Scientist: The target is a sigma-70 family RNA polymerase sigma factor from Actinomycetes, and the binder is a nanobody facing a mostly helical site on it.

Target sequence: MPHEAPGEAPDDERRFTAIYDDCRQRVWAYAAARAGRQIADEVVSETFAVAWRRLRDVPDPPLPWLLGVARNVLRENHRAERRREAFAQELRRWTAESAGGITGDIAGDIADDVAERHAMLRALGALPEADREVLILVAWQGLTPRDAARVLGCSSAALRVRLHRARRRLRRAADDPPSDEAPARRAAQRPPVQIISEELS

Starting nanobody: QVQLQESGGGLVQAGGSLRLSCAASGSSVNQYIMGWYRQAPGKQRELVAVILMILTRYADSVKGRFTISRDNAKNTVYLQMDSLRPEDTAVYYCNAVDIPDLSLEYWGQGTQVTVSS

Structure prediction before any mutation:
Amino acid sequence: MPHEAPGEAPDDERRFTAIYDDCRQRVWAYAAARAGRQIADEVVSETFAVAWRRLRDVPDPPLPWLLGVARNVLRENHRAERRREAFAQELRRWTAESAGGITGDIAGDIADDVAERHAMLRALGALPEADREVLILVAWQGLTPRDAARVLGCSSAALRVRLHRARRRLRRAADDPPSDEAPARRAAQRPPVQIISEELS
Amino acid sequence: QVQLQESGGGLVQAGGSLRLSCAASGSSVNQYIMGWYRQAPGKQRELVAVILMILTRYADSVKGRFTISRDNAKNTVYLQMDSLRPEDTAVYYCNAVDIPDLSLEYWGQGTQVTVSS
């Protein structure tokens, strides 16, 4: 389809480009936090395709509207089980990268930093998807409760209740790690690398 | 792509308080694991505090005395330091770790905190 001729829609292209440049990374981060990087690329593409088709419907500021579209794209095109598995894969990737290859073992303070970041990421991963979603919108994206409620299709009062619940659950998950024992305690369970030291004398 | 600038350091008597600020530009602090580190002369850099969303973690040596916080409107992370001790003397650095690529870390230039007895 045309189509707008180049001279006929220069304001539309400039406005769309401004919205894209300002918001693409935020939309991507939202989708990645919900469902992992692989799904996030697709969600960004679909979200901005919708924004282009409905450019006159995009409000100022555009971000809450765009996140609402991204949320619908996630729900319609990516089943909850698939989103959970994709997010779990990202947590495993983050954990593997943070555990560092052996190059990170030189500084004990760096190892403590890694363990603290792991605990925070695991706590986030342990939340139900609905609780994680509310925290991503308000705490990570910085939306007001009103704008987050608009994205979720609920009242501001309901959003505040959900936010309070999600914050409590996140704190509990961070204080009482799920599944395995505390990572620090488990570090001693593997045999150490054998060190060849002594010979004669 | 974030640039970090610390401020608020200085000389303070033991028992006193300081608030450090880390102003960010280029990206929102919300998108990172933000942290404060410190390095005393002749010692290795050590973690002081980290914040991700509403979660905070602290080194045992500062727990109960220091508080990390974030102001999204100012794109700034703070470290409130109370009940300061001479052993808190160090250069304090702000740090941002990218999510989802945890290998990307960004550092400020540091601000000196000196606690006199």
């Amino acid at each position: 389809m045309p189509h707008e001729a180049p001279g006929e829609a220069p304001d539309d292209e400039r406005r769309f480009t401004a919205i894209y440049d300002d918001c693409r990374q935020r939309v991507w981060a939202y989708a990645a936090a919900r469902a992992g990087r692989q799904i996030a690329d697709e969600v960004v593409s679909e979200t901005f395709a919708v924004a282009w088709r409905r450019l006159r419907d995009v409000p100022d500021p555009p971000l809450p509207w765009l996140l609402g579209v991204a949320r619908n794209v996630l729900r319609e095109n990516h089943r909850a089980e698939r989103r959970r598995e994709a997010f779990a894969q990202e947590l495993r990737r983050w954990t593997a990268e943070s555990a560092g290859g052996i190059t990170g073992d030189i500084a004990g303070d760096i190892a403590d930093d890694v363990a603290e970041r792991h605990a925070m990421l695991r706590a986030l991963g342990a939340l139900p998807e609905a609780d994680r979603e509310v925290l991503i919108l308000v705490a990570w994206q910085g939306l007001t409760p009103r704008d987050a409620a608009r994205v979720l299709g609920c009242s501001s009062a309901a959003l505040r209740v959900r936010l309070h619940r999600a914050r409590r659950r996140l704190r509990r998950a961070a204080d009482d790690p799920p599944s395995d024992e505390a990572p620090a305690r488990r570090a001693a369970q593997r045999p150490p690398v054998q060190i060849i030291s002594e010979e004669l004398s | 792509q974030v640039q970090l600038q610390e401020s608020g350091g200085g000389l303070v008597q033991a028992g006193g308080s300081l608030r450090l600020s880390c102003a960010a530009s280029g990206s929102s602090v919300n998108q990172y694991i933000m942290g404060w580190y410190r390095q005393a002369p002749g010692k290795q850099r050590e973690l002081v505090a980290v914040i991700l969303m509403i979660l905070t973690r602290y080194a045992d040596s500062v727990k109960g005395r220091f508080t990390i916080s974030r102001d999204n409107a100012k794109n700034t992370v703070y470290l409130q330091m109370d009940s300061l001790r001479p052993e808190d003397t160090a250069v304090y650095y702000c740090n941002a770790v990218d999510i989802p690529d945890l290998s990307l870390e960004y550092w400020g230039q540091g601000t000196q905190v000196t606690v006199s007895s």

What does the site offer?

Colleague: Target Met120, Leu124, Leu135 and Trp140 provide nonpolar surface, alongside charged Glu116 and Arg117. Numbering runs sequentially along each chain, without an antibody scheme. Every structure and outcome here is a model's prediction, and no binding has been measured.

Scientist: Each design builds on the incumbent, the best so far. What does I33R/I51V/P100G do to the starting nanobody?

Colleague: By the model, it is less likely to bind, so the start stays. Binder Ile33 in CDR1 originally lies against target Arg117, Ile51 in CDR2 grazes target Met120, and Pro100 in CDR3 meets target Trp28 and Trp94. The variant cannot be placed reliably. Arginine beside arginine may repel, but the substitutions cannot be separated.

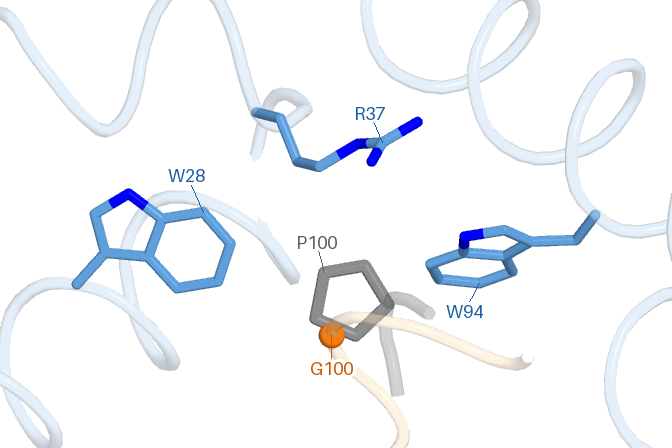
P100G, laid onto the earlier pose near target Trp28, Arg37 and Trp94, with the old side chain gray, the new orange and target residues blue. Only one of the repeated predictions is pictured each time, with dashes for its possible hydrogen bonds; some don't hold up in repeat predictions, and the text doesn't count them.

Scientist: What about I54F/P100L?

Colleague: The model finds it more likely to bind, making it the incumbent. In a shifted pose, binder Phe54 in CDR2 keeps target Arg167 and Leu170 and reaches Leu135. Binder Leu100 gives up a backbone hydrogen bond to target Trp94 but keeps Trp28 and adds Ala32, Arg37 and Trp140. Either larger side chain could help by burying more surface.

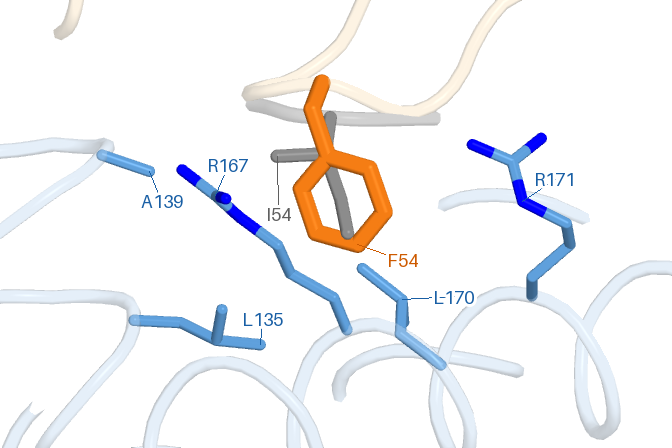
I54F among target Leu135, Arg167 and Leu170.

Scientist: And T56W?

Colleague: Binding is predicted to be less likely, so Thr56 stays. This CDR2 threonine only brushes target Met120, whereas tryptophan rests on target Arg171. Meanwhile binder Asn30 loses a hydrogen bond to target Trp140, and binder Arg57 leaves target Met120, perhaps outweighing the new packing.

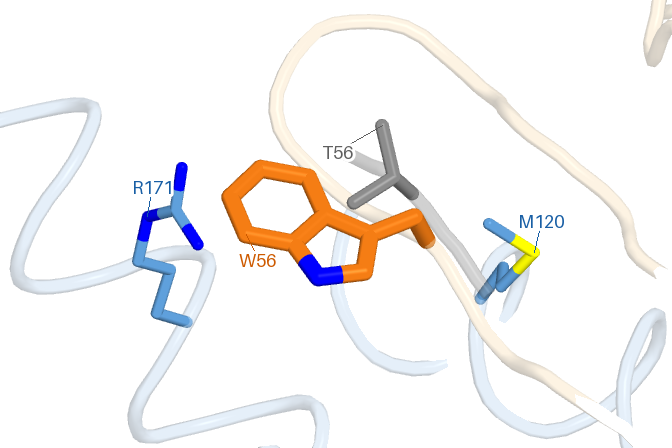
T56W with target Met120 and Arg171.

Scientist: How does Q31M fare?

Colleague: It is more likely to bind, by the model, and is carried forward. In CDR1, glutamine skims target Gln25, Ala29 and Trp140, while methionine settles against Trp140. A flexible nonpolar chain plausibly suits that ring better. The pose also shifts, bringing binder Ile99 onto target Phe87 and binder Leu100 onto target Ala29.

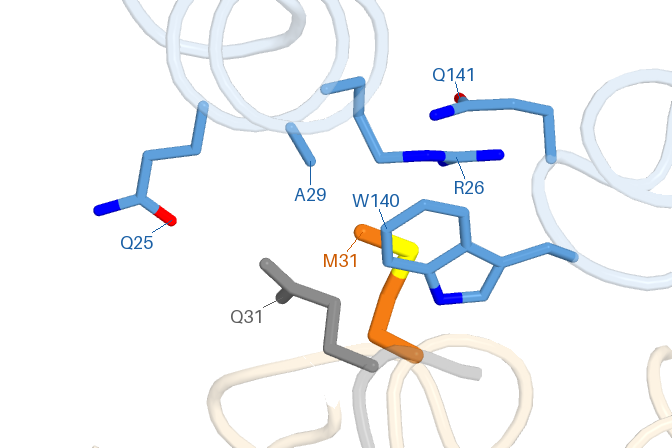
Q31M beside target Gln25, Ala29 and Trp140.

Scientist: What happens with R57I/L102K?

Colleague: The model rates it far less likely to bind, and the incumbent stands. Binder Arg57 in CDR2 forms salt bridges with target Glu116 and Asp175, while Leu102 in CDR3 sits against target Trp94 and Leu121. The variant has no dependable pose, but removing a paired charge and putting a charge on nonpolar surface could both be costly.

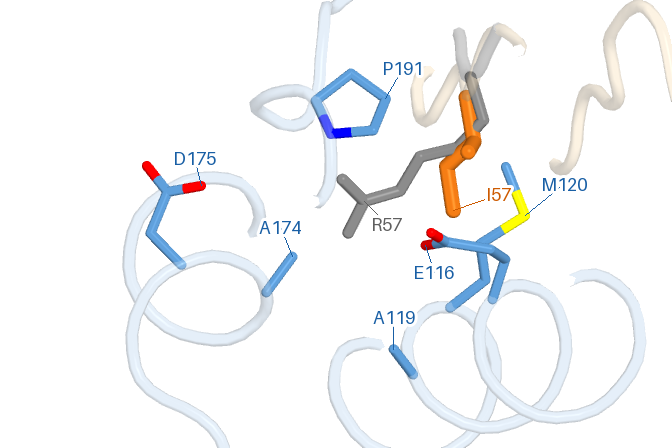
R57I near target Glu116, Met120 and Asp175.

Scientist: And F54E/R57K/I99V?

Colleague: This is less likely to bind in the prediction, so none is kept. The pose moves, and binder Glu54 gains a salt bridge to target Arg167 but loses the ring's contacts with Leu135 and Leu163. Binder Lys57 lacks arginine's salt bridges here, and Val99 keeps target Trp140 but loses Phe87. Any of these losses could matter.

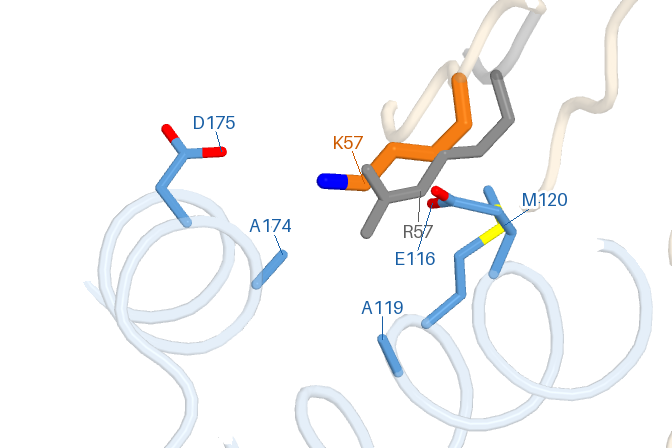
R57K with target Glu116, Met120 and Asp175.

Scientist: What of M31I/I33D?

Colleague: Predicted binding is far less likely, and both are dropped. In the incumbent, binder Met31 leans on target Trp140, and binder Ile33 on target Arg117 and Leu121. No trustworthy pose emerges for the variant. Aspartate might suit arginine's charge, but it is probably a poor partner for leucine, and branched isoleucine may not replace methionine well.

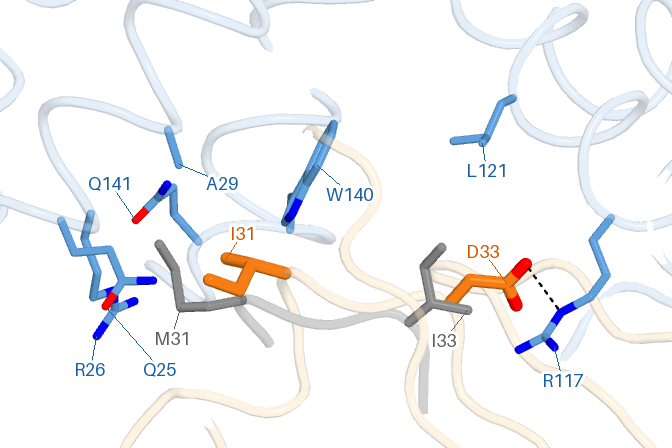
M31I and I33D with target Arg117, Leu121 and Trp140.

Scientist: What does D101F do?

Colleague: It makes the design more likely to bind, by the model, and joins the incumbent. Aspartate in CDR3 hardly reaches target Arg37, whereas phenylalanine lies against both Arg37 and Trp28. Aromatic rings can pack against either side chain, which seems to outweigh binder Asn30 losing its backbone hydrogen bond to target Trp140.

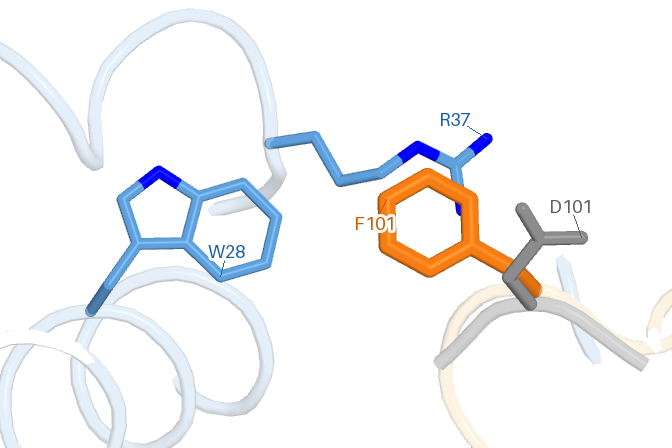
D101F beside target Trp28 and Arg37.

Scientist: And next door, L102F?

Colleague: The model makes that less likely to bind, so leucine remains. Phenylalanine keeps leucine's contacts with target Trp94 and Leu121 and adds Leu91. The contacts don't explain the decline.

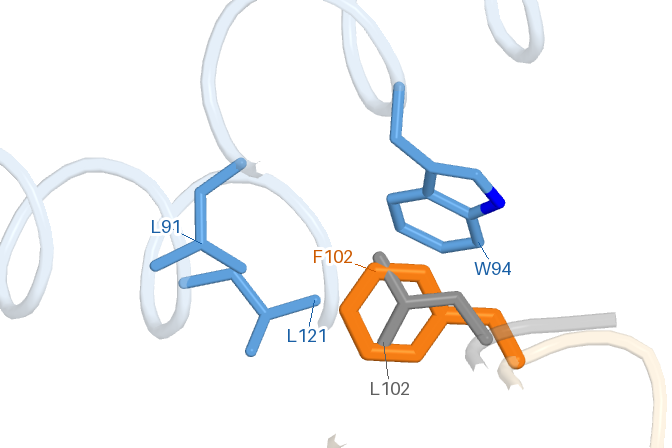
L102F among target Leu91, Trp94 and Leu121.

Scientist: How about S28D/M31Y/R57Y?

Colleague: It is far less likely to bind, according to the model, and is set aside. Binder position 28 in CDR1 grazes target Arg26 either way. Binder Tyr31 adds target Ala29 but loses a backbone hydrogen bond to Trp140. Binder Tyr57 still touches target Glu116, without the salt bridges to it and Asp175. That lost charge pairing is a plausible contributor.

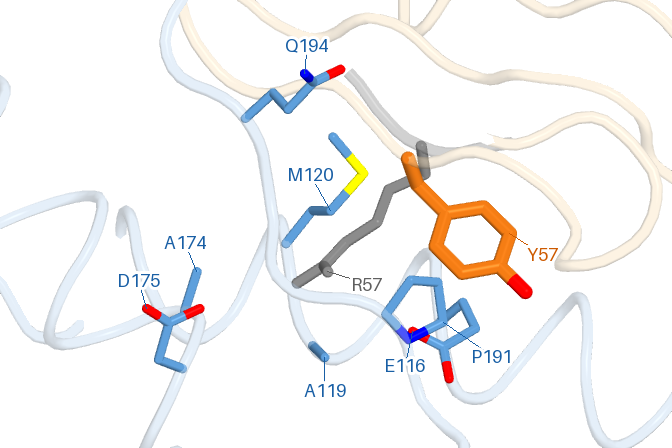
R57Y near target Glu116, Met120 and Asp175.

Scientist: What comes of I33L/L52F?

Colleague: Binding becomes more likely in the model, giving a new incumbent. Binder Leu33 keeps isoleucine's partners, target Arg117 and Leu121. In CDR2, Leu52 meets only target Met120, while Phe52 spans Met120, Leu121 and Leu124. Fuller coverage of this nonpolar helix face may explain the gain, though neither substitution appears alone.

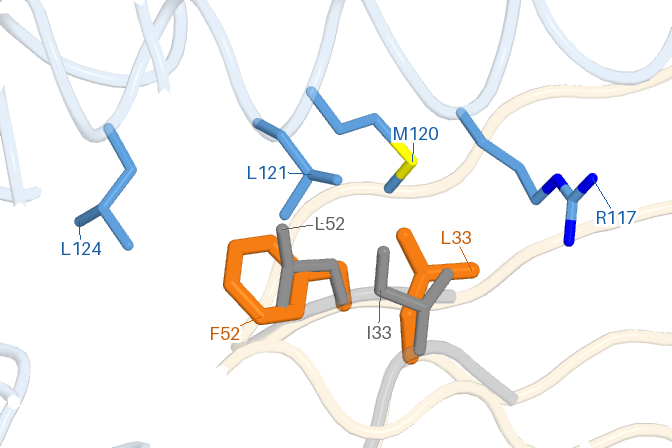
L52F and I33L with target Arg117, Met120, Leu121 and Leu124.

Scientist: And R57Y/L100I/E105K?

Colleague: By the model, it is far less likely to bind, leaving the incumbent in place. Binder Tyr57 forfeits the salt bridge to target Glu116. In the shifted pose, binder Ile100 loses target Ala29, Ala32, Ala33, Phe87 and Trp140. Binder Lys105 in CDR3 replaces a salt bridge to target Arg117 with a nearby like charge. All three look unfavorable.

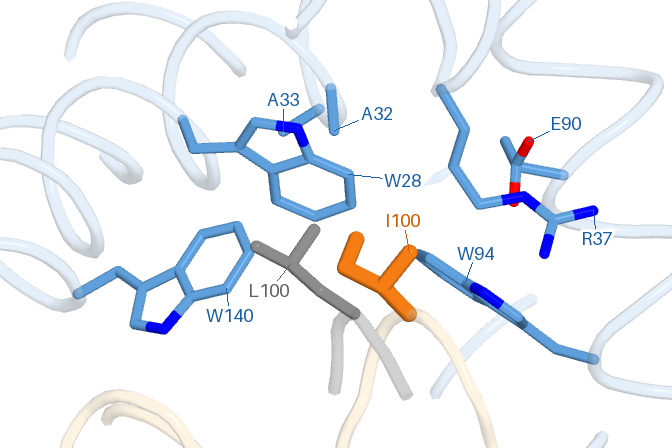
L100I among target Trp28, Arg37, Trp94 and Trp140.

Scientist: What about V29I?

Colleague: It comes out less likely to bind in the model, so valine stays. Neither residue at this CDR1 position touches the target consistently. Binder Asn30 gains contact with target Trp140 while binder Leu55 loses target Ala174, so the effect is presumably indirect.

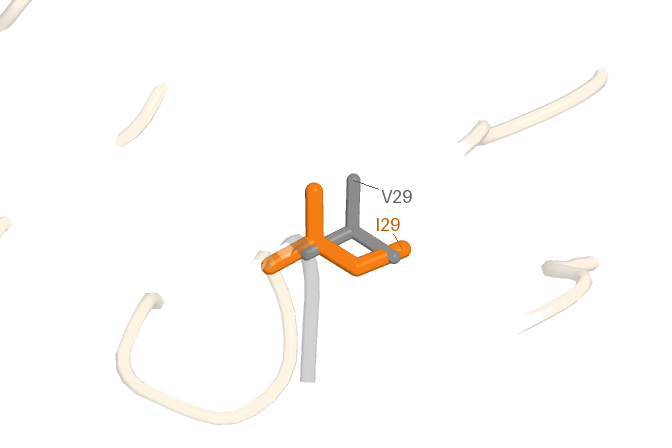
V29I, with no target residue close enough to draw.

Scientist: And S103V?

Colleague: The prediction is again less likely binding, and serine is retained. This CDR3 position makes no lasting target contact before or after. Binder Leu102 picks up target Leu91 and binder Leu55 loses target Ala174, which offers no clear explanation.

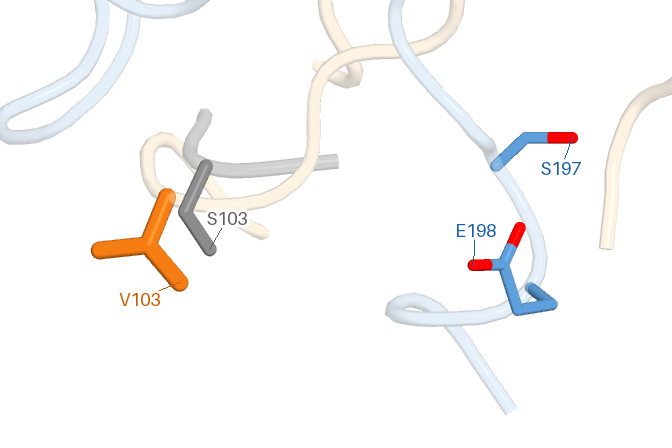
S103V with target Ser197 and Glu198.

Scientist: How does R57K/V97L/I99V do?

Colleague: The model judges it more likely to bind, and all three are kept. Binder Lys57 pairs with target Glu116 and Asp175, where the preceding incumbent's arginine bridges only Glu116. In CDR3, Leu97 stays on target Arg117, and Val99 keeps target Phe87, Leu121 and Trp140. R57K and I99V also appear in the poorer design with F54E, casting suspicion on that glutamate, but the background differs and V97L may contribute.

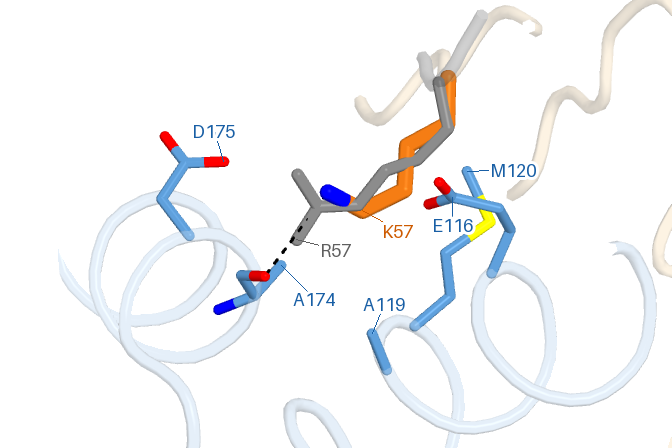
R57K beside target Glu116, Ala174 and Asp175.

Scientist: What happens with S28D/M31V/F54L?

Colleague: It is far less likely to bind, by the model, so the incumbent holds. Binder Asp28 gains a salt bridge to target Arg26, but Val31 loses a backbone hydrogen bond to target Trp140. Binder Leu54 keeps target Ala139 and Arg167 while losing Leu135 and Leu163, suggesting that the ring's reach matters. Binder Lys57 also ends up near the like charge of target Arg190.

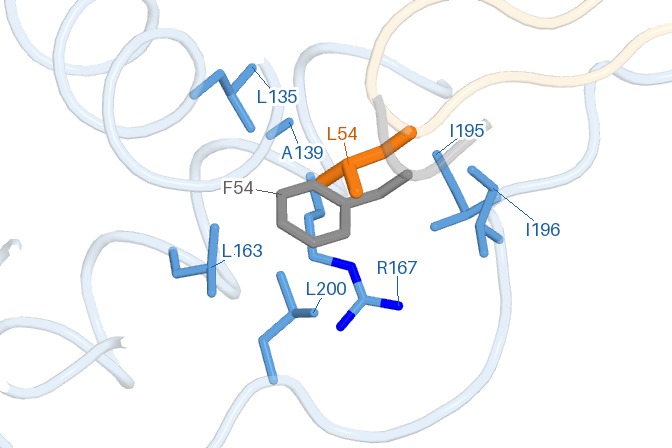
F54L among target Leu135, Ala139, Leu163 and Arg167.

Scientist: And S28Y/Y58I?

Colleague: The model finds it about as likely to bind, and the incumbent is unchanged. Binder Tyr28 rests on target Arg26, which serine only skims, and hydrogen-bonds to the backbone of target Asp22. In CDR2, Ile58 loses tyrosine's faint touch on target Glu116, and Lys57 slips off target Met120. Gains and losses may cancel.

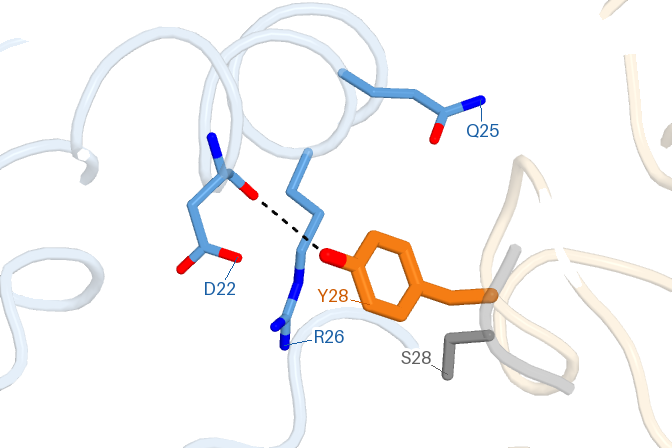
S28Y near target Asp22, Gln25 and Arg26.

Scientist: Which design is best overall?

Colleague: The one carrying Q31M/I33L/L52F/I54F/R57K/V97L/I99V/P100L/D101F. By the model, it is far more likely to bind than the start, and its interface is predicted with confidence.

Final nanobody: QVQLQESGGGLVQAGGSLRLSCAASGSSVNMYLMGWYRQAPGKQRELVAVIFMFLTKYADSVKGRFTISRDNAKNTVYLQMDSLRPEDTAVYYCNALDVLFLSLEYWGQGTQVTVSS

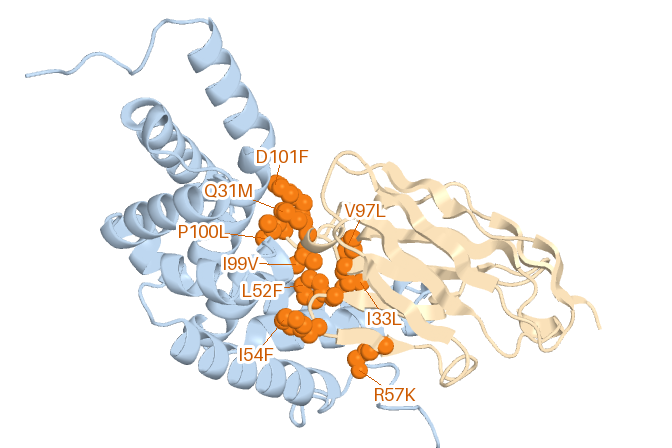
The whole final complex, with the target pale blue, the binder pale orange and side chains that differ from the start as orange spheres.

Scientist: So what does this target want from a binder?

Colleague: The predictions favor broad nonpolar contact with matched charges alongside. In CDR2, that means phenylalanine at 52 against target Met120, Leu121 and Leu124, and at 54 against target Leu135 and Leu163, supported by binder Met53 and Leu55. In CDR1, they favor methionine at 31 on target Trp140 and an aliphatic residue at 33. In CDR3, Leu100 and Phe101 cover the area around target Trp28. Binder position 57 is best left positive for target Glu116 and Asp175, and 105 negative for target Arg117.

The predictions argue against breaking those charge pairs or putting charges at binder positions 33, 54 and 102, although that evidence comes from combined substitutions. Only Q31M and D101F show gains in isolation. Extra bulk is not favored everywhere: binder Trp56 and Phe102 each make new contacts, yet both leave predicted binding less likely.